# Shaping a minibinder for gamma-glutamylcyclotransferase

The target is gamma-glutamylcyclotransferase from Lachnospiraceae.

Target sequence: MNDFWKGLKLVRPEDSEVYCAAYGSNLDEARMKKRCPSAEVFGTSVIGGYRLLFKQSMTGAYATIEQDANCCVPVVIYRITAEDELKLDRFEGYPKYYYKRDFLLPVWGLNGRKKKLRRNCIAYILHEYRMLGEPSEEYFDLLDRGYERWSFEKDVLVKALEDSIGREAADLWLAEFYGEEDEHE

Starting binder sequence: SRRERFLRWLERRAAAAEAAENEDAFPSEEDWLDEDGDGPPTAEEIRLFKRAHGLDPDRPGAYRFLR

The predicted pose of the binder on its target:
Amino acid sequence: MNDFWKGLKLVRPEDSEVYCAAYGSNLDEARMKKRCPSAEVFGTSVIGGYRLLFKQSMTGAYATIEQDANCCVPVVIYRITAEDELKLDRFEGYPKYYYKRDFLLPVWGLNGRKKKLRRNCIAYILHEYRMLGEPSEEYFDLLDRGYERWSFEKDVLVKALEDSIGREAADLWLAEFYGEEDEHE
Amino acid sequence: SRRERFLRWLERRAAAAEAAENEDAFPSEEDWLDEDGDGPPTAEEIRLFKRAHGLDPDRPGAYRFLR
């Protein structure tokens, strides 16, 4: 037995399954399935004591979460394989751009038929030292569609934008975002 | 479209405000079908769920997800 593999070599059957909490572009099921072919929606949950923010990365500003006792972040919980976790690590740029944190979350099933209680879920988080930034309209639209798909409270997205670019800028930004329809039809 | 999603959001907020006086049906403890028997969510977990879905966290019961 290879002792330097103790974290990997001691994999139990449940260690082959990973639960991932998505709050960003992976709210889109098709995008998640492309990145993690084994991905199956397990349910939804909420991360309490965190707020959603947009922070600058290499190619733009993207969703992340940061501790805030007064806030919560709605998430979709996917069940994936350990192999797909490695693929997701590469997509997120872990550990350089994102780090992972475990959350013990209550998971609500879909349609009320399959309720899963507590599961340990990983989430990818941008390092806190990253600067706040403004998301592209295309990226924000991806989240807006996801929030509607999952019946999440869109005030979370509004507050995230306000907290990231300021209230006045966010008000103008959102008025244009929701007021425009000809460019995307 | 974005505008259609925005209008639906406004409609949901208005409807939720008017329905705040009514109890919504929540899944009972029997709806917790987990092979490991993890037990029902705590009251605080239910309140956070309600906040995440635009429901009154002090309202009794839990909101059932729709697809």
């Amino acid at each position: 037995m290879n002792d330097f593999w103790k974290g990997l070599k001691l994999v139990r059957p449940e260690d082959s399954e990973v639960y991932c909490a998505a709050y960003g572009s992976n709210l889109d099921e098709a995008r998640m399935k492309k990145r993690c072919p084994s991905a199956e929606v397990f349910g939804t949950s909420v991360i309490g004591g965190y707020r959603l923010l947009f922070k600058q990365s290499m190619t733009g500003a993207y969703a992340t979460i940061e501790q805030d006792a007064n806030c919560c972040v709605p998430v979709v919980i996917y069940r994936i394989t350990a192999e797909d976790e490695l693929k997701l690590d590469r997509f997120e740029g872990y550990p350089k751009y994102y780090y992972k944190r475990d959350f013990l979350l209550p998971v609500w099933g879909l349609n009320g038929r399959k309720k899963k209680l507590r599961r340990n879920c990983i989430a990818y988080i941008l390092h806190e030292y990253r600067m706040l930034g403004e998301p592209s309209e295309e990226y924000f639209d991806l989240l807006d569609r996801g929030y509607e798909r999952w019946s999440f409270e869109k005030d979370v997205l509004v507050k995230a934008l306000e907290d990231s670019i300021g209230r006045e800028a966010a008000d103008l930004w959102l008025a244009e975002f929701y007021g425009e329809e000809d460019e995307h039809e | 479209s974005r505008r259609e999603r925005f209008l639906r959001w406004l409609e949901r907020r208005a409807a939720a405000a008017e329905a705040a006086e009514n109890e919504d049906a929540f899944p009972s403890e029997e709806d917790w079908l987990d092979e490991d028997g993890d037990g029902p969510p705590t009251a605080e977990e239910i309140r956070l769920f309600k906040r995440a879905h635009g429901l009154d966290p002090d309202r009794p019961g839990a909101y059932r997800f729709l697809r």

Every structure here is computed, and every binding outcome is inferred from those models rather than measured.

## Helix 3 and the loop before it

Does F49Y weaken or strengthen binding to the target?

Prediction: It strengthens binding over the starting design. Phe49, in the binder's third helix, rests against target Trp108, and tyrosine keeps that aromatic contact while adding a hydroxyl. Elsewhere, binder Asp38 gains a salt bridge to target Arg118, binder Asp31 trades target Lys115 for Arg113, and binder Trp32 leaves target Lys116. The hydroxyl has no evident partner, so the benefit may be indirect. This variant becomes the running best.

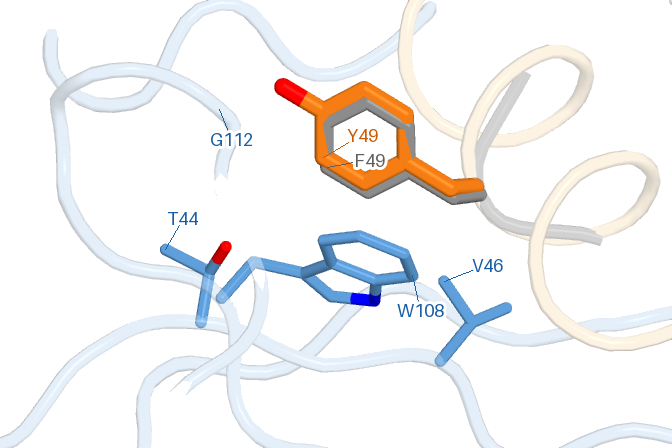
F49Y near target Thr44, Val46 and Trp108, with the old side chain gray, the new one orange and target residues blue. Each close-up shows one of several predicted models, with close polar atoms joined by dashes; the text counts only contacts that most of the models share.

Is this binder improved by T42W?

Prediction: It appears not; binding worsens sharply. Binder Thr42, in the loop before helix 3, only grazes target Arg118. With tryptophan there, the binder cannot be placed reliably on the target. The large ring may not fit, though no dependable contacts are available to confirm that. Thr42 stays.

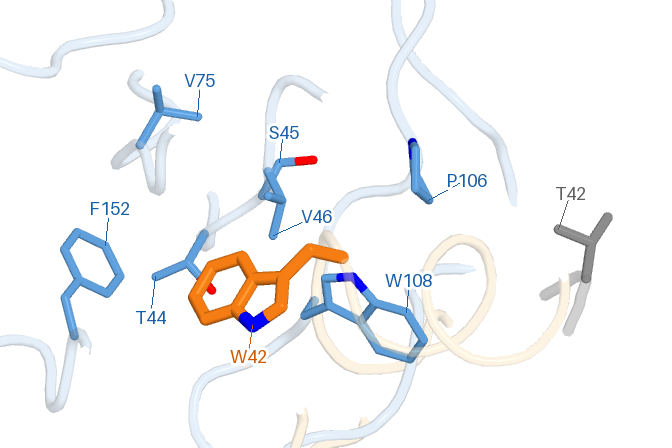
T42W laid onto the earlier design's pose, near target Val46, Pro106, Trp108 and Phe152.

## Helix 2 and the C-terminal loop

Would you expect E30S with Y63R to help this binder engage the target?

Prediction: No, engagement seems unaffected. Binder Glu30, in helix 2, brushes target Arg113, and serine gives that up. Position 63, in the binder's C-terminal loop, has no lasting contact before or after. Salt bridges form from binder Arg13 and Arg59 to target Glu153, and from binder Arg64 to target Glu162, while binder Asp31 loses target Arg113. These changes bring no net gain, and neither mutation is kept.

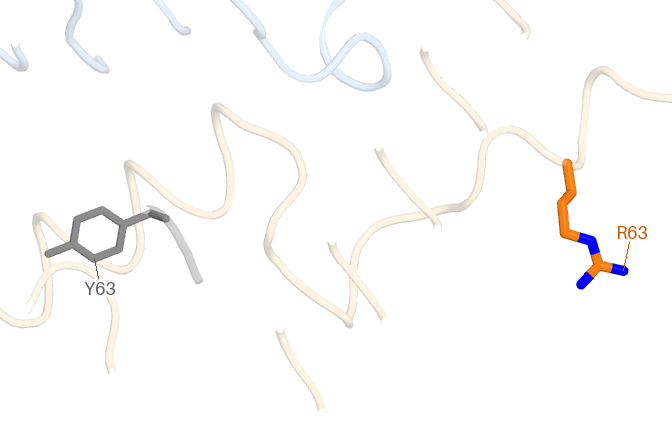
Y63R, with the old binder laid onto the new pose and no target residue close enough to draw.

Should you prioritize E30T when choosing which binders to make?

Prediction: No, deprioritize it; binding falls. Binder residues 30 and 31 both lose touch with target Arg113. The serine-containing variant did the same without a penalty, so these losses alone do not explain the result. Perhaps branched threonine suits the helix poorly, or the earlier variant's new salt bridges compensated. The running best is unchanged.

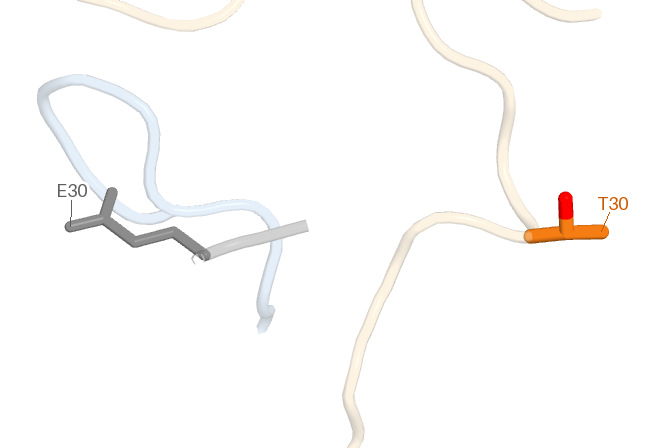
E30T, with the old binder overlaid on the new pose and no target residue within drawing range.

Is the D34N variant worse at binding than the running best?

Prediction: Yes, worse. Binder Asp34, in helix 2, forms a salt bridge with target Lys114, whereas the similarly sized but neutral asparagine holds no contact. Binder Trp9 also loses target Val158. Binder Arg5, Arg13 and Pro27 gain interactions with target Glu148, Glu153 and Arg113, respectively, but these do not make up the difference. Negative charge probably suits this basic target loop, and Asp34 stays.

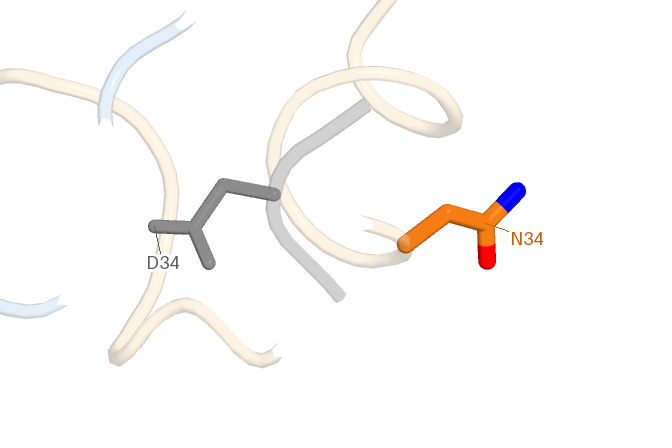
D34N, with the old binder laid onto the new pose and no target residue near enough to show.

Does D58L weaken or strengthen binding to the target?

Prediction: It strengthens binding. Asp58, in the binder's C-terminal loop, has no stable partner, and leucine only skims target Glu153. The pose shifts, however. Binder Arg2 gains a hydrogen bond to the backbone of target Phe177, binder Arg5 a salt bridge to target Glu148, and binder Phe6 contact with target Lys154. Meanwhile binder Arg8 loses its bridge to target Glu148, and binder Trp9 loses its hydrogen bond to target Glu153 and contact with Asp155. Removing a negative charge near an acidic surface may let the binder settle better. D58L joins F49Y in the running best.

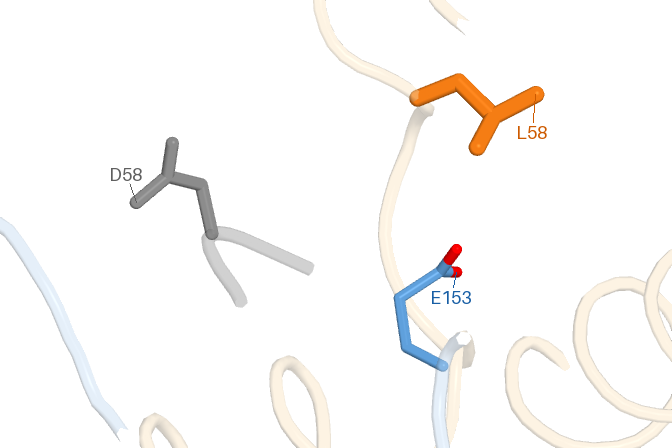
D58L beside target Glu153, with the old binder laid onto the new pose.

Is this binder improved by F65L?

Prediction: It appears not; binding worsens greatly. Phe65, further along the same binder loop, lies against target Val158, Asp171, Leu174 and Tyr178. Leucine keeps all but Asp171, yet the pose moves, and binder Tyr63 loses the hydrogen bonds it makes in the running best to target Glu153 and the Asp155 backbone. The broad, flat ring seems to position the loop in a way leucine cannot. Phe65 stays.

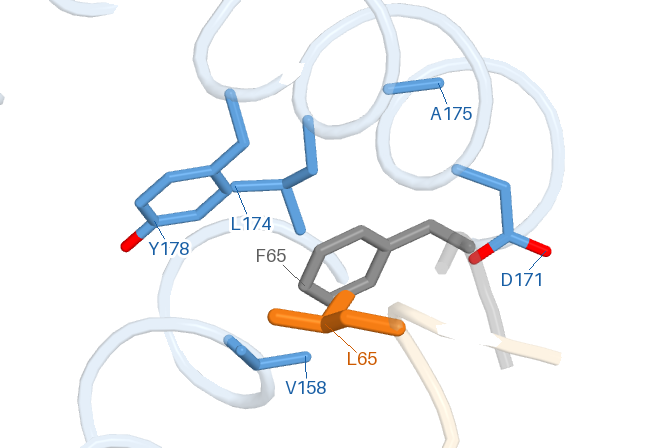
F65L among target Val158, Asp171, Leu174, Ala175 and Tyr178.

## The contact face of helix 3

Would you expect Y49H to help this binder engage the target?

Prediction: No, engagement seems unaffected. Histidine at binder position 49 leans on target Trp108 as tyrosine does. Both rings carry a polar group that phenylalanine lacks, which may suit this site. The running best retains Tyr49.

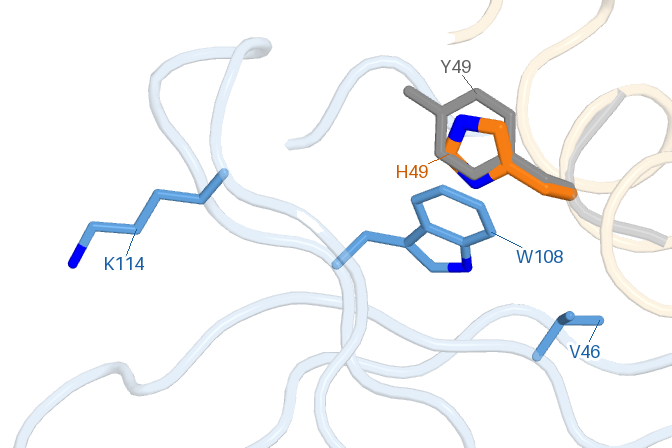
Y49H near target Val46, Trp108 and Lys114.

Should you prioritize L48A when choosing which binders to make?

Prediction: No, deprioritize it; binding falls steeply. Binder Leu48 nestles against target Val46, Gly48 and Cys72, and the alanine variant has no trustworthy binding arrangement. A methyl group is probably too short to cover this largely nonpolar patch, suggesting that leucine anchors the helix. Leu48 stays.

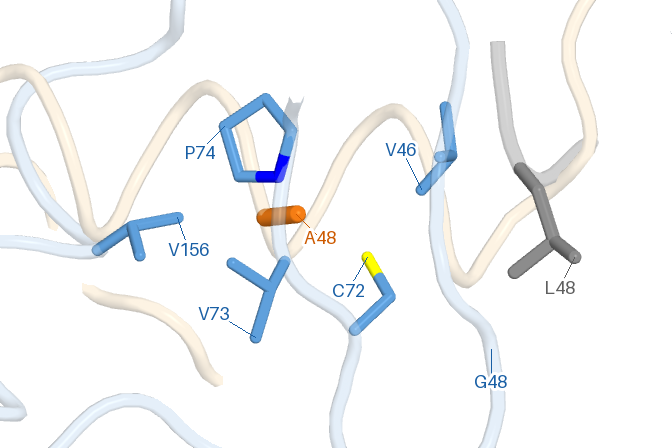
L48A laid onto the earlier design's pose, near target Val46, Gly48, Cys72 and Pro74.

## Helix 1 and the loops

Is the variant with R12L and Y63R worse at binding than the running best?

Prediction: Yes, far worse. Binder Arg12, in helix 1, has only a glancing contact with target Glu148, which leucine loses. Binder Tyr63 lies against target Lys154, Asp155 and Val158 and hydrogen-bonds to Glu153 and the Asp155 backbone; arginine preserves none of this. Binder Trp9 and Arg64 also lose contacts with target Phe152 and Arg167, respectively, although binder Arg2 gains a salt bridge to target Glu180.

Y63R was tolerated in the earlier pair, when Tyr63 had no contacts to lose. Their loss is a plausible cause here, but the effect of R12L cannot be separated out. Neither mutation is kept.

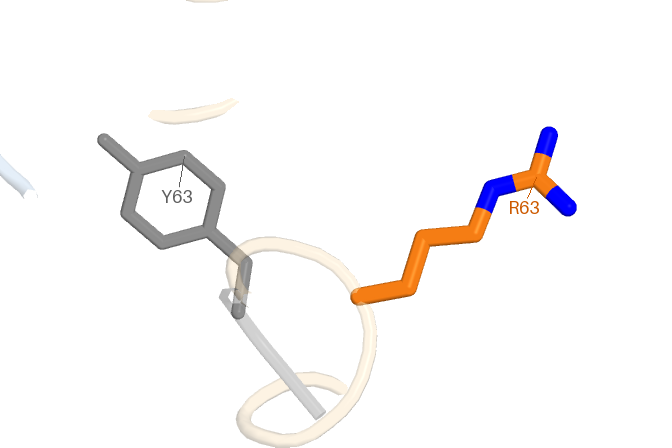
Y63R, with the old binder overlaid on the new pose and no target residue close enough to draw.

Does F6D weaken or strengthen binding to the target?

Prediction: It weakens binding greatly. Binder Phe6, in helix 1, presses against target Lys154 and Tyr178. Aspartate makes a salt bridge with that lysine but abandons the tyrosine. Binder Arg2, Arg8 and Arg12 gain polar contacts, while binder Arg5 loses its bridge to target Glu148 and binder Tyr63 loses its hydrogen bonds. New charge pairs apparently cannot replace the ring's packing, perhaps because charges must shed water to enter an interface. Phe6 stays.

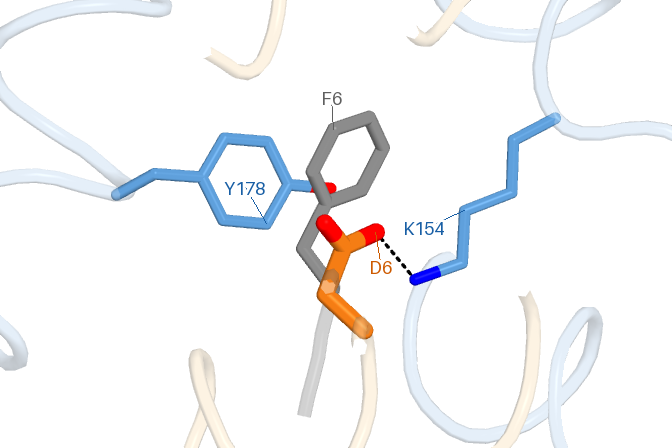
F6D beside target Lys154 and Tyr178.

Is this binder improved by F26W with E30S?

Prediction: It appears so. Binder position 26, in the loop before helix 2, and position 30, within that helix, make no persistent target contact in either design. The contacts therefore leave the gain unexplained, and neither mutation can take the credit alone. Both enter the running best.

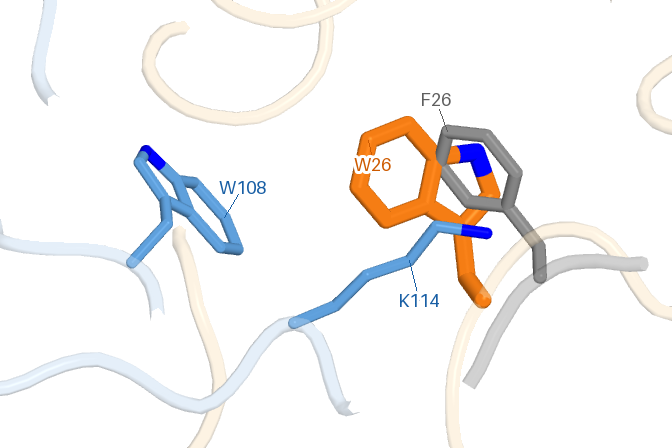
F26W with target Trp108 and Lys114.

Would you expect W9E to help this binder engage the target?

Prediction: No, it should hinder engagement. Binder Trp9, in helix 1, spreads across target Glu148, Glu153 and Lys154, whereas glutamate just reaches Ser151. Binder Arg59 picks up target Lys159, but binder Asp36 loses target Leu117, and binder Arg51 loses its hydrogen bond to the backbone of target Asn70. The likely costs are lost packing surface and a negative charge near target glutamates. Trp9 stays.

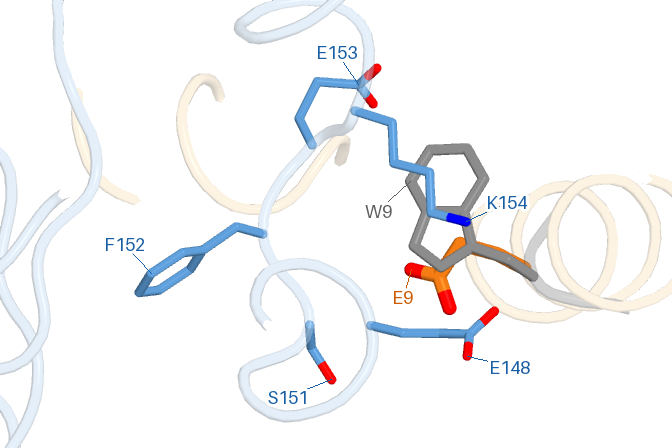
W9E near target Glu148, Ser151, Glu153 and Lys154.

Should you prioritize D24N with A25E when choosing which binders to make?

Prediction: There is no particular reason to; binding is about the same. The pair moves a negative charge one step along the binder loop between helices 1 and 2. Neither position engages the target steadily before or after, which probably explains the indifference. The pair is not carried forward.

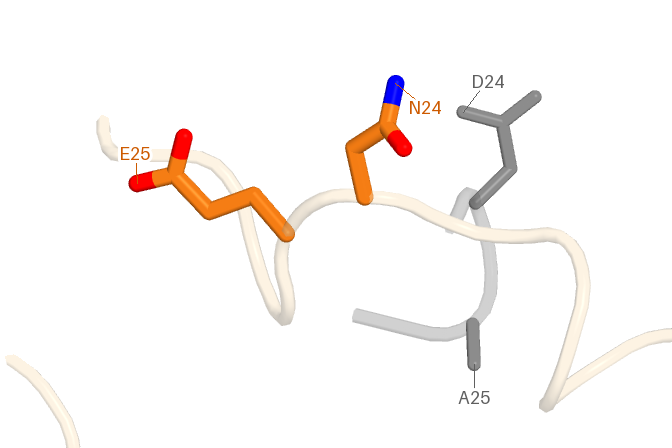
D24N and A25E, with the old binder laid onto the new pose and no target residue near enough to show.

Is the variant with S1R and P41A worse at binding than the running best?

Prediction: Yes, worse. At the binder's N-terminus, Ser1 lightly touches target Glu185, and arginine finds no regular partner. Binder Pro41, in the loop before helix 3, sits against target Trp108, as does alanine. Losing proline's rigidity may loosen the loop, but the contacts explain little, and either mutation could be responsible. Both are dropped.

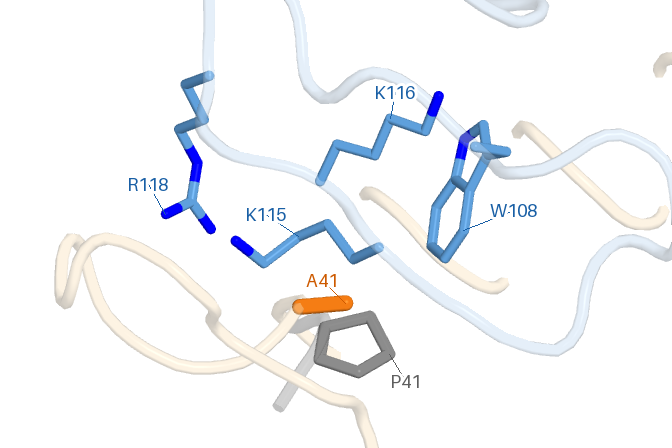
P41A near target Trp108, Lys115, Lys116 and Arg118.

## The whole interface

The best design overall carries F26W, E30S, F49Y and D58L. It is predicted to bind far better than the starting design, with a confidently modelled interface.

Final binder sequence: SRRERFLRWLERRAAAAEAAENEDAWPSESDWLDEDGDGPPTAEEIRLYKRAHGLDPLRPGAYRFLR

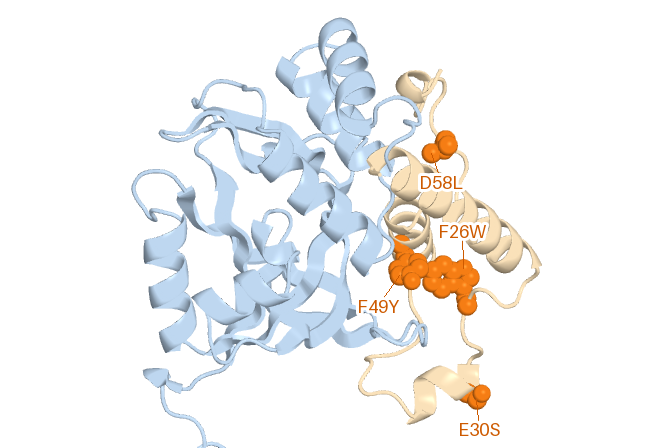
The final complex, with the target pale blue, the binder pale orange and side chains that differ from the start as orange spheres.

What, then, does this target want from a binder? The predictions favor substantial nonpolar side chains at separate sites. In binder helix 1, these are aromatic Phe6 against target Lys154 and Tyr178, and Trp9 across target Glu148, Glu153 and Lys154. In helix 3, they are Leu48 on the target's Val46 and Cys72 patch, and a ring at position 49, preferably tyrosine or histidine, against target Trp108. In the binder's C-terminal loop, they are Phe65 against target Val158, Leu174 and Tyr178, and probably Tyr63, which adds hydrogen bonds.

Around these sites, the models favor complementary charge. Binder Arg2 and Arg5 face the acidic target helix around Asp141, while binder Asp38 and Glu45 pair with target Arg118. They also prefer aspartate to asparagine at binder position 34, leucine to aspartate at 58, and Trp26 with Ser30 as a pair.

The predictions argue against shrinking binder Leu48 or Phe65, replacing helix 1's contacting aromatics with acids, placing tryptophan at 42 or threonine at 30, and combining R12L with Y63R or S1R with P41A.